The target was Gar1, an H/ACA RNA-protein complex protein from the TACK group.

Target sequence: MGESLTLLGSTLHLSKSNMLIVRGTRKVPKIGDPVYDNKSRTIGIIYDIIGPVSSPYIVIKPSSDLTPHDLRRLKKVYVKSPLKDIRRKRR

Starting minibinder sequence: SIIIEREGPFKEKDFFYYVFEVTKGKSQYVFYVFVDREGGKRIIYIAAFRRKSPNEEFKLFKKVEVDATGLSEEEISKLVYSVVREIAEKAQ

Computed backbone of the complex, before any changes:
């Protein structure tokens, strides 16, 4: 697989409605993309993207199998991105 | 009646944010409000999610951007509360 974990951002807040809020970095995700922890475990999906394009605020809908306790322990979250296939298409 | 509960402000290095939980009848809303600086401006980004009953998932209901350049934190707080209340009141 030509994919690797790319830092999506740092967690800010777990809302009362059980949505995980993340301050994004340079990586711009798509709504519906899976989100991972640092061990490549799926922790949720991108639910919405808010704020400036260059550094967005990201709302994540957590996977139903994670508890609020599990979610509050997440400090950084990740997405997967293809590396080699993107570079080949530039030609 | 409408019940509005505010969390925050939560202050970060370059921005601050609020989370509002709103109840109107059976409907529930969560508003994410980010106050950010962008090119010398101060922009408030608001995303409102709604579910019509506790058995449903929250879905994006509305997004609003407000230019708050030159407003104090206190003025921004009052403005944000007013916008949140208005959105919830007008929702069907």
């Amino acid at each position: 697989m030509g994919e690797s974990l790319t830092l999506l951002g740092s967690t800010l807040h777990l809302s009362k409605s059980n949505m995980l809020i993340v301050r994004g970095t340079r990586k711009v995700p798509k709504i519906g993309d899976p989100v991972y922890d640092n061990k490549s475990r799926t922790i949720g999906i991108i639910y919405d993207i808010i704020g400036p394009v260059s550094s967005p605020y990201i709302v994540i809908k957590p996977s139903s199998d994670l508890t609020p306790h599990d979610l509050r322990r997440l400090k950084k979250v990740y997405v997967k991105s293809p590396l080699k296939d993107i570079r080949r298409k530039r030609r | 009646s409408i019940i509005i509960e505010r969390e925050g402000p939560f202050k970060e290095k370059d921005f601050f944010y609020y989370v509002f939980e709103v109840t109107k009848g059976k409907s529930q809303y969560v508003f994410y409000v980010f106050v950010d600086r962008e090119g010398g401006k101060r922009i408030i980004y608001i995303a409102a999610f709604r579910r019509k009953s506790p058995n449903e998932e929250f879905k994006l209901f509305k997004k609003v951007e407000v230019d708050a350049t030159g407003l104090s934190e206190e003025e921004i707080s009052k403005l944000v509360y007013s916008v949140v209340r208005e959105i919830a009141e007008k929702a069907q």

All structures and binding outcomes were predicted by computation, and none was measured.

The first mutant carried F10V, shrinking a binder loop residue that rested against the target's His13. It was about as good a predicted binder as the starting design, which was retained. Val10 made no lasting contact with Gar1, suggesting that the ring had contributed little.

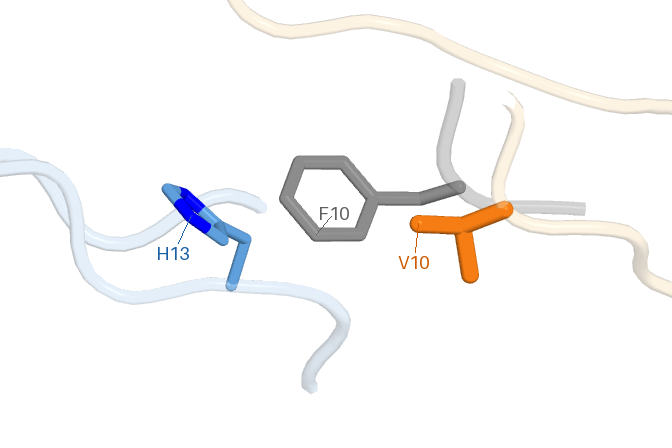
F10V is shown beside target His13, with the old side chain gray, the new one orange and the target residue blue. The close-ups each come from a single predicted structure, whose polar contacts are dashed; a bond that most other predictions lack is treated as absent in the text.

G39N and R42Q altered a loop glycine and an arginine in the binder's fourth strand, neither in regular contact with Gar1. Predicted binding was essentially unchanged, and the edits were set aside. Asn39 and Gln42 also stayed off the interface, which probably explains the result.

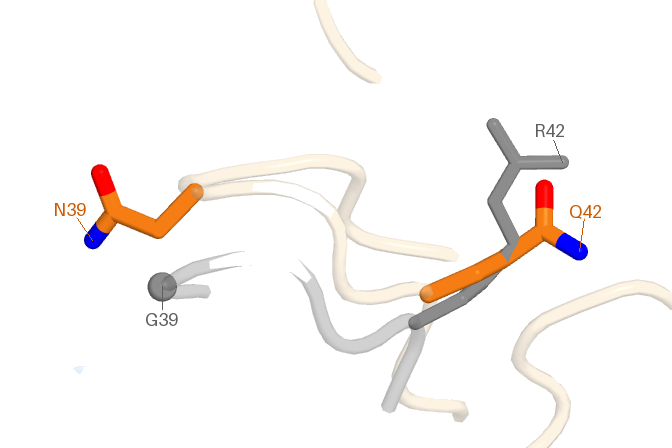
G39N and R42Q are shown with no target residue near enough to draw.

The next mutant combined E7Q and E57D. The binder's Glu7 had hydrogen-bonded to target His13, and its Glu57 had formed a salt bridge with target Lys61. The result was a comparable predicted binder, which was not adopted. Gln7 lay against target Lys16, Asp57 preserved the charge pair, and binder Glu21 gained a hydrogen bond to target Ser17, perhaps offsetting the one lost.

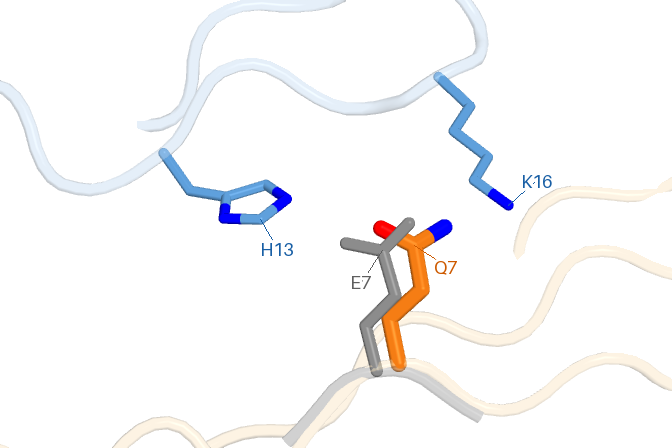
E7Q is shown with target His13 and Lys16.

E57L removed the charge that paired with target Lys61. This mutant was neither a better nor a poorer predicted binder, so the starting design stood. Leu57 packed against the lysine, while binder Val19, Glu21 and Phe49 picked up contacts with target His13, Ser17 and Met19, respectively, and binder Asp36 lost its packing against target Tyr57. The salt bridge appeared to be replaceable.

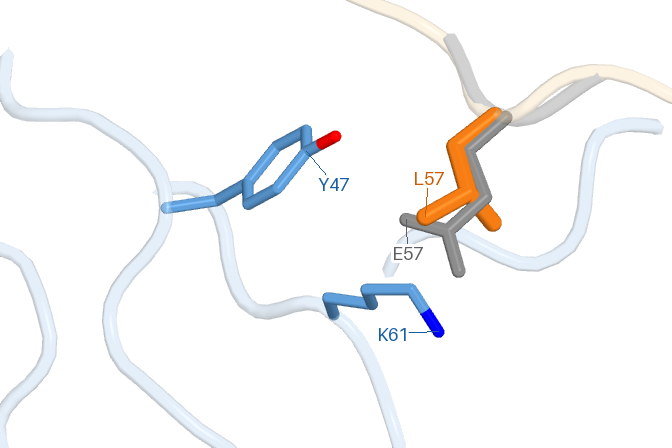
E57L is shown with target Tyr47 and Lys61.

Y17F and V19H both fell in the binder's second strand. Tyr17 had covered target Leu12 and His13 and hydrogen-bonded to the Leu12 backbone, whereas Val19 had only grazed target His13 and Ser15. The mutant was a poorer predicted binder and was discarded. Its placement on Gar1 was too uncertain to assign contacts. Losing the hydroxyl or introducing a larger, polar histidine could each have been responsible.

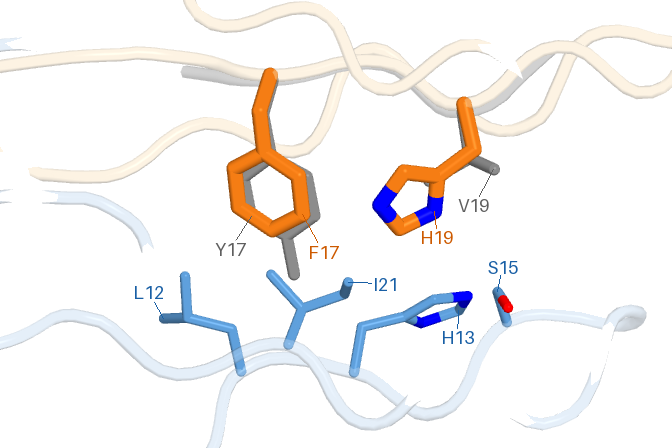
Y17F and V19H are shown with target Leu12, His13, Ser15 and Ile21.

Y17E and Y45K put charges in place of two binder tyrosines, the first lying on target Leu12 and His13 and the second, in the fourth strand, on target Gly51 and Pro52. A far poorer predicted binder resulted, and both tyrosines were kept. No reliable complex emerged. Flexible, charged side chains plausibly covered these uncharged patches badly, although the two effects could not be separated.

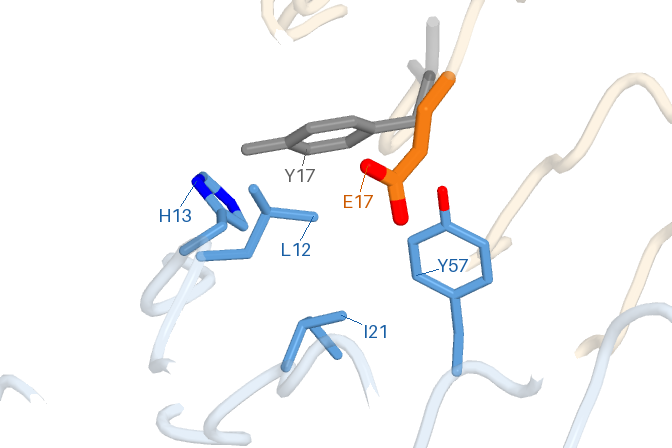
Y17E is shown with target Leu12, His13, Ile21 and Tyr57.

V30M and F34W enlarged two residues of the binder's third strand, where Val30 had touched target Ser17 and Phe34 had nestled among target Ile21, Ile50 and Tyr57. This was a poorer predicted binder than the starting design and was dropped. With its position on Gar1 unresolved, crowding by either larger side chain was only a possible explanation.

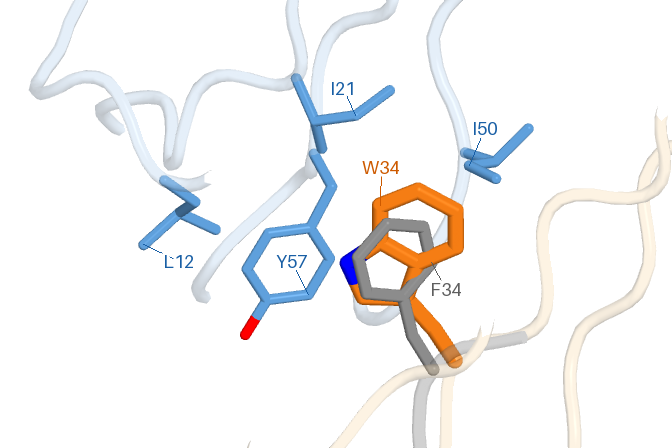
F34W is shown with target Leu12, Ile21, Ile50 and Tyr57.

E12F and K63I made two charged binder residues hydrophobic. Glu12, in a loop, had leaned on target Leu12, while Lys63, in the fifth strand, had formed a salt bridge with target Asp48 and a hydrogen bond to the backbone of target Ile49. The mutant was rejected as a poorer predicted binder, and its contacts could not be modelled dependably. Isoleucine can supply neither of the lysine's polar interactions, but E12F may also have contributed.

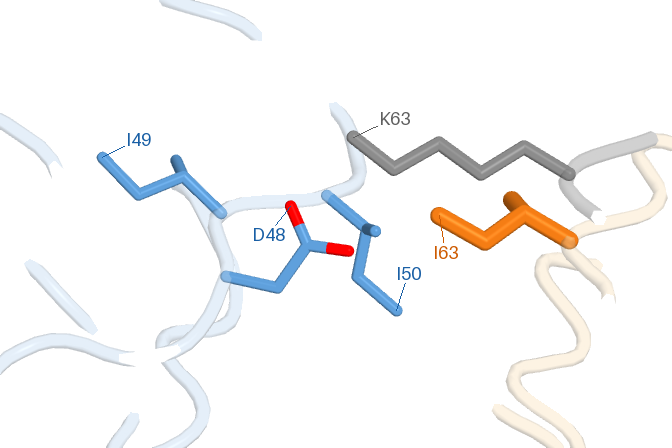
K63I is shown with target Asp48, Ile49 and Ile50.

F34I replaced the ring facing target Ile21, Ile50 and Tyr57, and L60E placed an acid where the binder's fifth strand brushed target Asp48. Together they gave a poorer predicted binder and were not kept. The bound arrangement was uncertain. Incomplete filling of the hydrophobic patch and repulsion from the aspartate were both plausible causes.

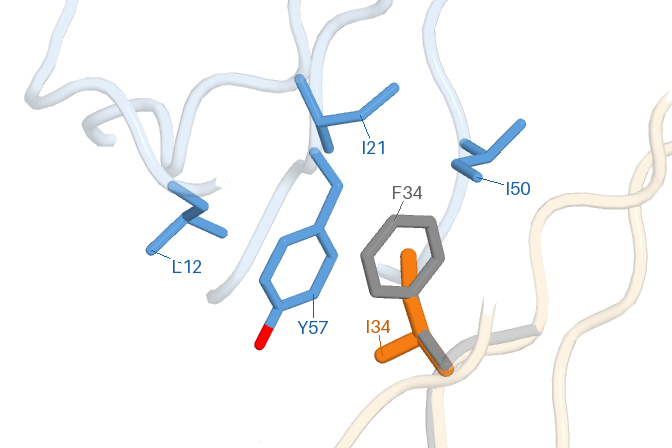
F34I is shown with target Leu12, Ile21, Ile50 and Tyr57.

E38Q neutralized a third-strand binder residue that only just reached target Pro52. The mutant was a similar predicted binder and did not displace the starting design. Gln38 made the same glancing contact, so charge seemed unimportant at this margin of the interface.

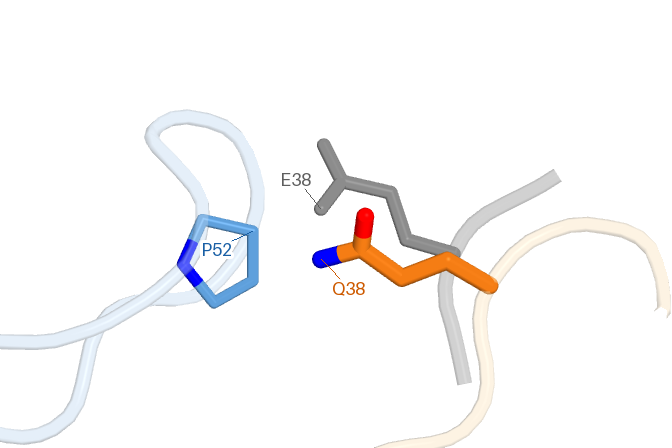
E38Q is shown with target Pro52.

E12D and F58Y changed two binder loops. Glu12 had touched target Leu12, and Phe58 had rested on target Ser17 while hydrogen-bonding through its backbone to target Tyr47. The pair made a poorer predicted binder and was left behind. No trustworthy contacts were available to show whether the shorter acid or the added hydroxyl was at fault.

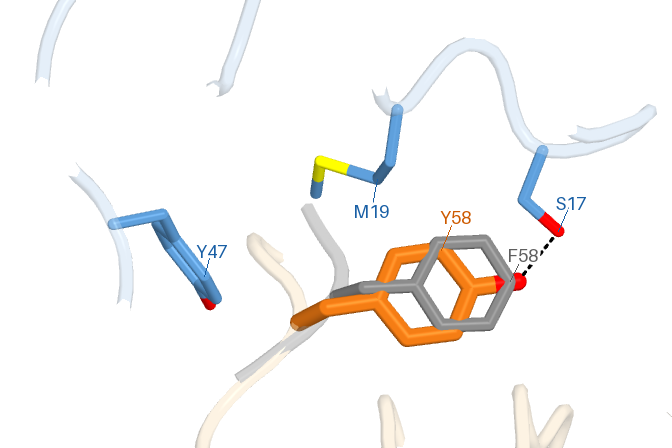
F58Y is shown with target Ser17, Met19 and Tyr47.

F10I and F34N removed two binder rings, one from target His13 and the other from target Ile21, Ile50 and Tyr57. The mutant was a far poorer predicted binder and was discarded. It could not be placed convincingly on Gar1. Since valine had been tolerated at position 10, a polar asparagine facing the hydrophobic patch was the likelier cause, although F34N was never tested alone.

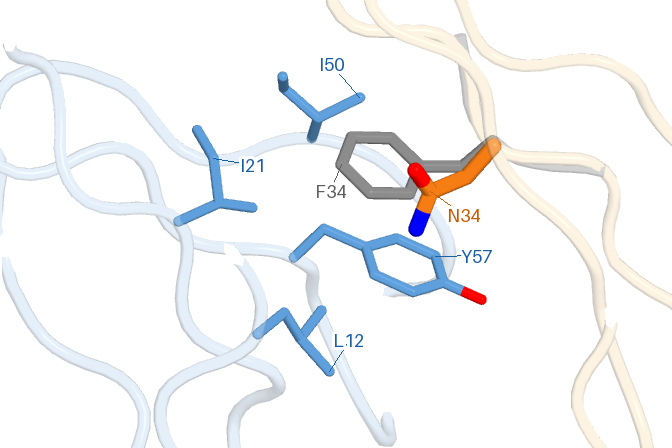
F34N is shown overlaid on the earlier design's pose, with target Leu12, Ile21, Ile50 and Tyr57.

D36V replaced a third-strand aspartate that both hydrogen-bonded to and packed against target Tyr57. As a predicted binder, the mutant roughly matched the starting design, which remained the best design so far. Val36 lay against target Pro52 and Tyr57, and binder Val19, Glu21 and Phe49 gained the same contacts as with E57L. These may have compensated for the missing hydrogen bond.

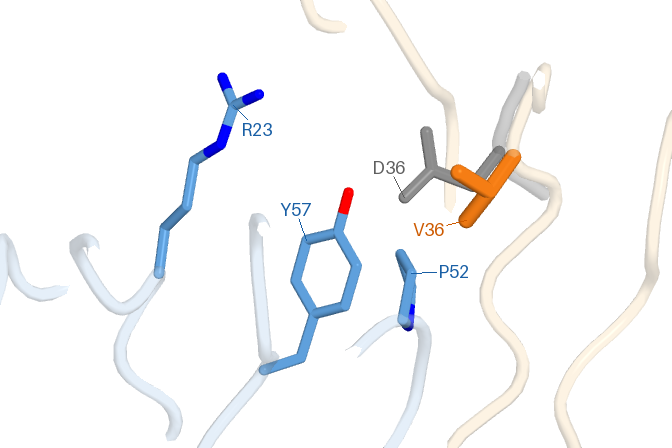
D36V is shown with target Arg23, Pro52 and Tyr57.

Y32F removed a single hydroxyl from the binder's third strand. Tyr32 had hydrogen-bonded to target Ser15 and Ser17 and packed against target Ser15, Met19, Ile21 and Val59. The mutant was a far better predicted binder and became the best design so far. Phe32 gave up the hydrogen bonds but kept the packing, and binder Phe49 and Phe58 now also reached target Met19. Burying a hydroxyl strips it of water, and in these largely nonpolar surroundings the serine bonds may not have repaid that cost. Its removal may also have let the rings gather more closely around the methionine.

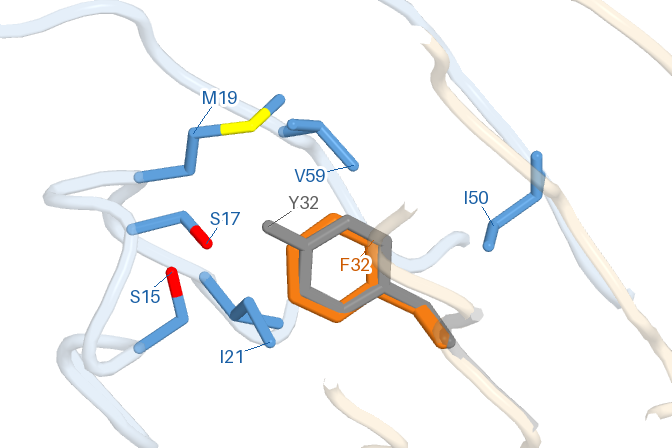
Y32F is shown with target Ser15, Ser17, Met19, Ile21, Ile50 and Val59.

V30S was made in the Y32F design, where binder Val30 rested on target Met19. It yielded an about equally good predicted binder and was not carried forward. Ser30 hydrogen-bonded to target Ser17. Binder Glu7 gained a hydrogen bond to the backbone of target Lys16, while binder Glu21 lost its own and packed against target Ser17. The exchange of nonpolar for polar contact apparently balanced out.

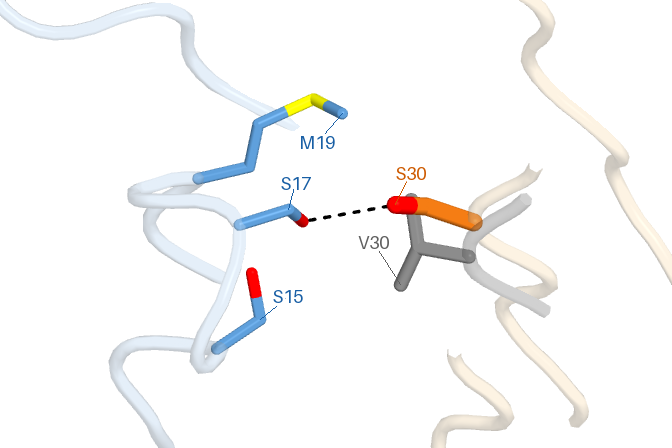
V30S is shown with target Ser15, Ser17 and Met19.

A47G and L60P were also added to the Y32F design, in which binder Ala47, in the fourth strand, lay against target Ile50 and binder Leu60 against target Asp48. This mutant was a better predicted binder, and both edits were kept. Gly47 scarcely reached the isoleucine, Pro60 maintained contact with the aspartate, and binder Asp36 stopped packing against target Pro52 and Tyr57. These contacts did not explain the gain. Glycine and proline both alter backbone preferences, so a subtle change of shape was possible, but neither edit could be credited alone.

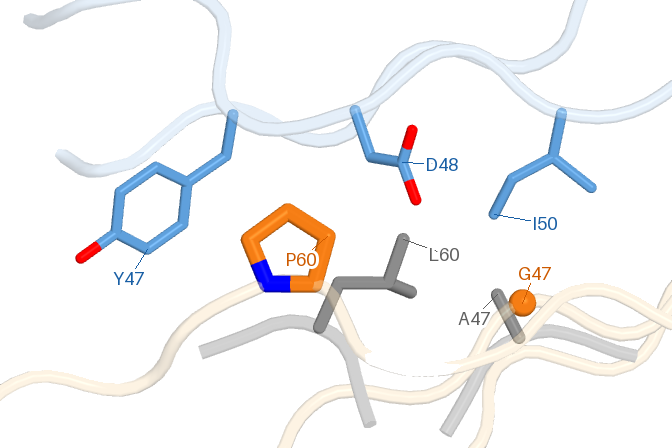
L60P and A47G are shown with target Tyr47, Asp48 and Ile50.

The best design overall carried Y32F, A47G and L60P. It was a far better predicted binder than the starting design, and its interface was modelled with confidence.

Final sequence: SIIIEREGPFKEKDFFYYVFEVTKGKSQYVFFVFVDREGGKRIIYIGAFRRKSPNEEFKPFKKVEVDATGLSEEEISKLVYSVVREIAEKAQ

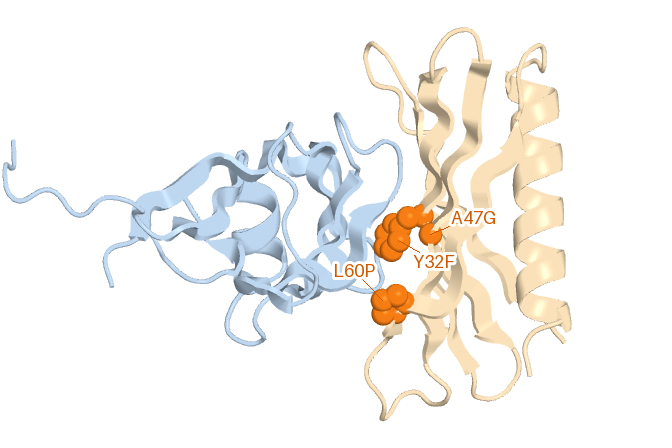
The final complex is shown with Gar1 pale blue, the binder pale orange and the side chains that differ from the start as orange spheres.

The predictions favored a binder that laid a sheet of aromatic side chains over the target's Met19, Ile21, Ile50, Tyr57 and Val59. The clearest preference was for phenylalanine over tyrosine at binder position 32, even at the expense of hydrogen bonds, with binder Phe15, Phe34, Phe49 and Phe58 completing the cover. Around them, binder Tyr17 met target Leu12 and His13, binder Tyr45 met target Gly51 and Pro52, and binder Lys63 paired with target Asp48. Gly47 and Pro60 were favored together in the binder, while its positions 10, 30, 36, 38 and 57 each tolerated a single edit. The predictions argued against resizing the binder's Phe34 or making it polar, replacing its Tyr17, Tyr45 or Lys63, and adding a hydroxyl to its Phe58, although each of these cautions rested on mutants with two edits.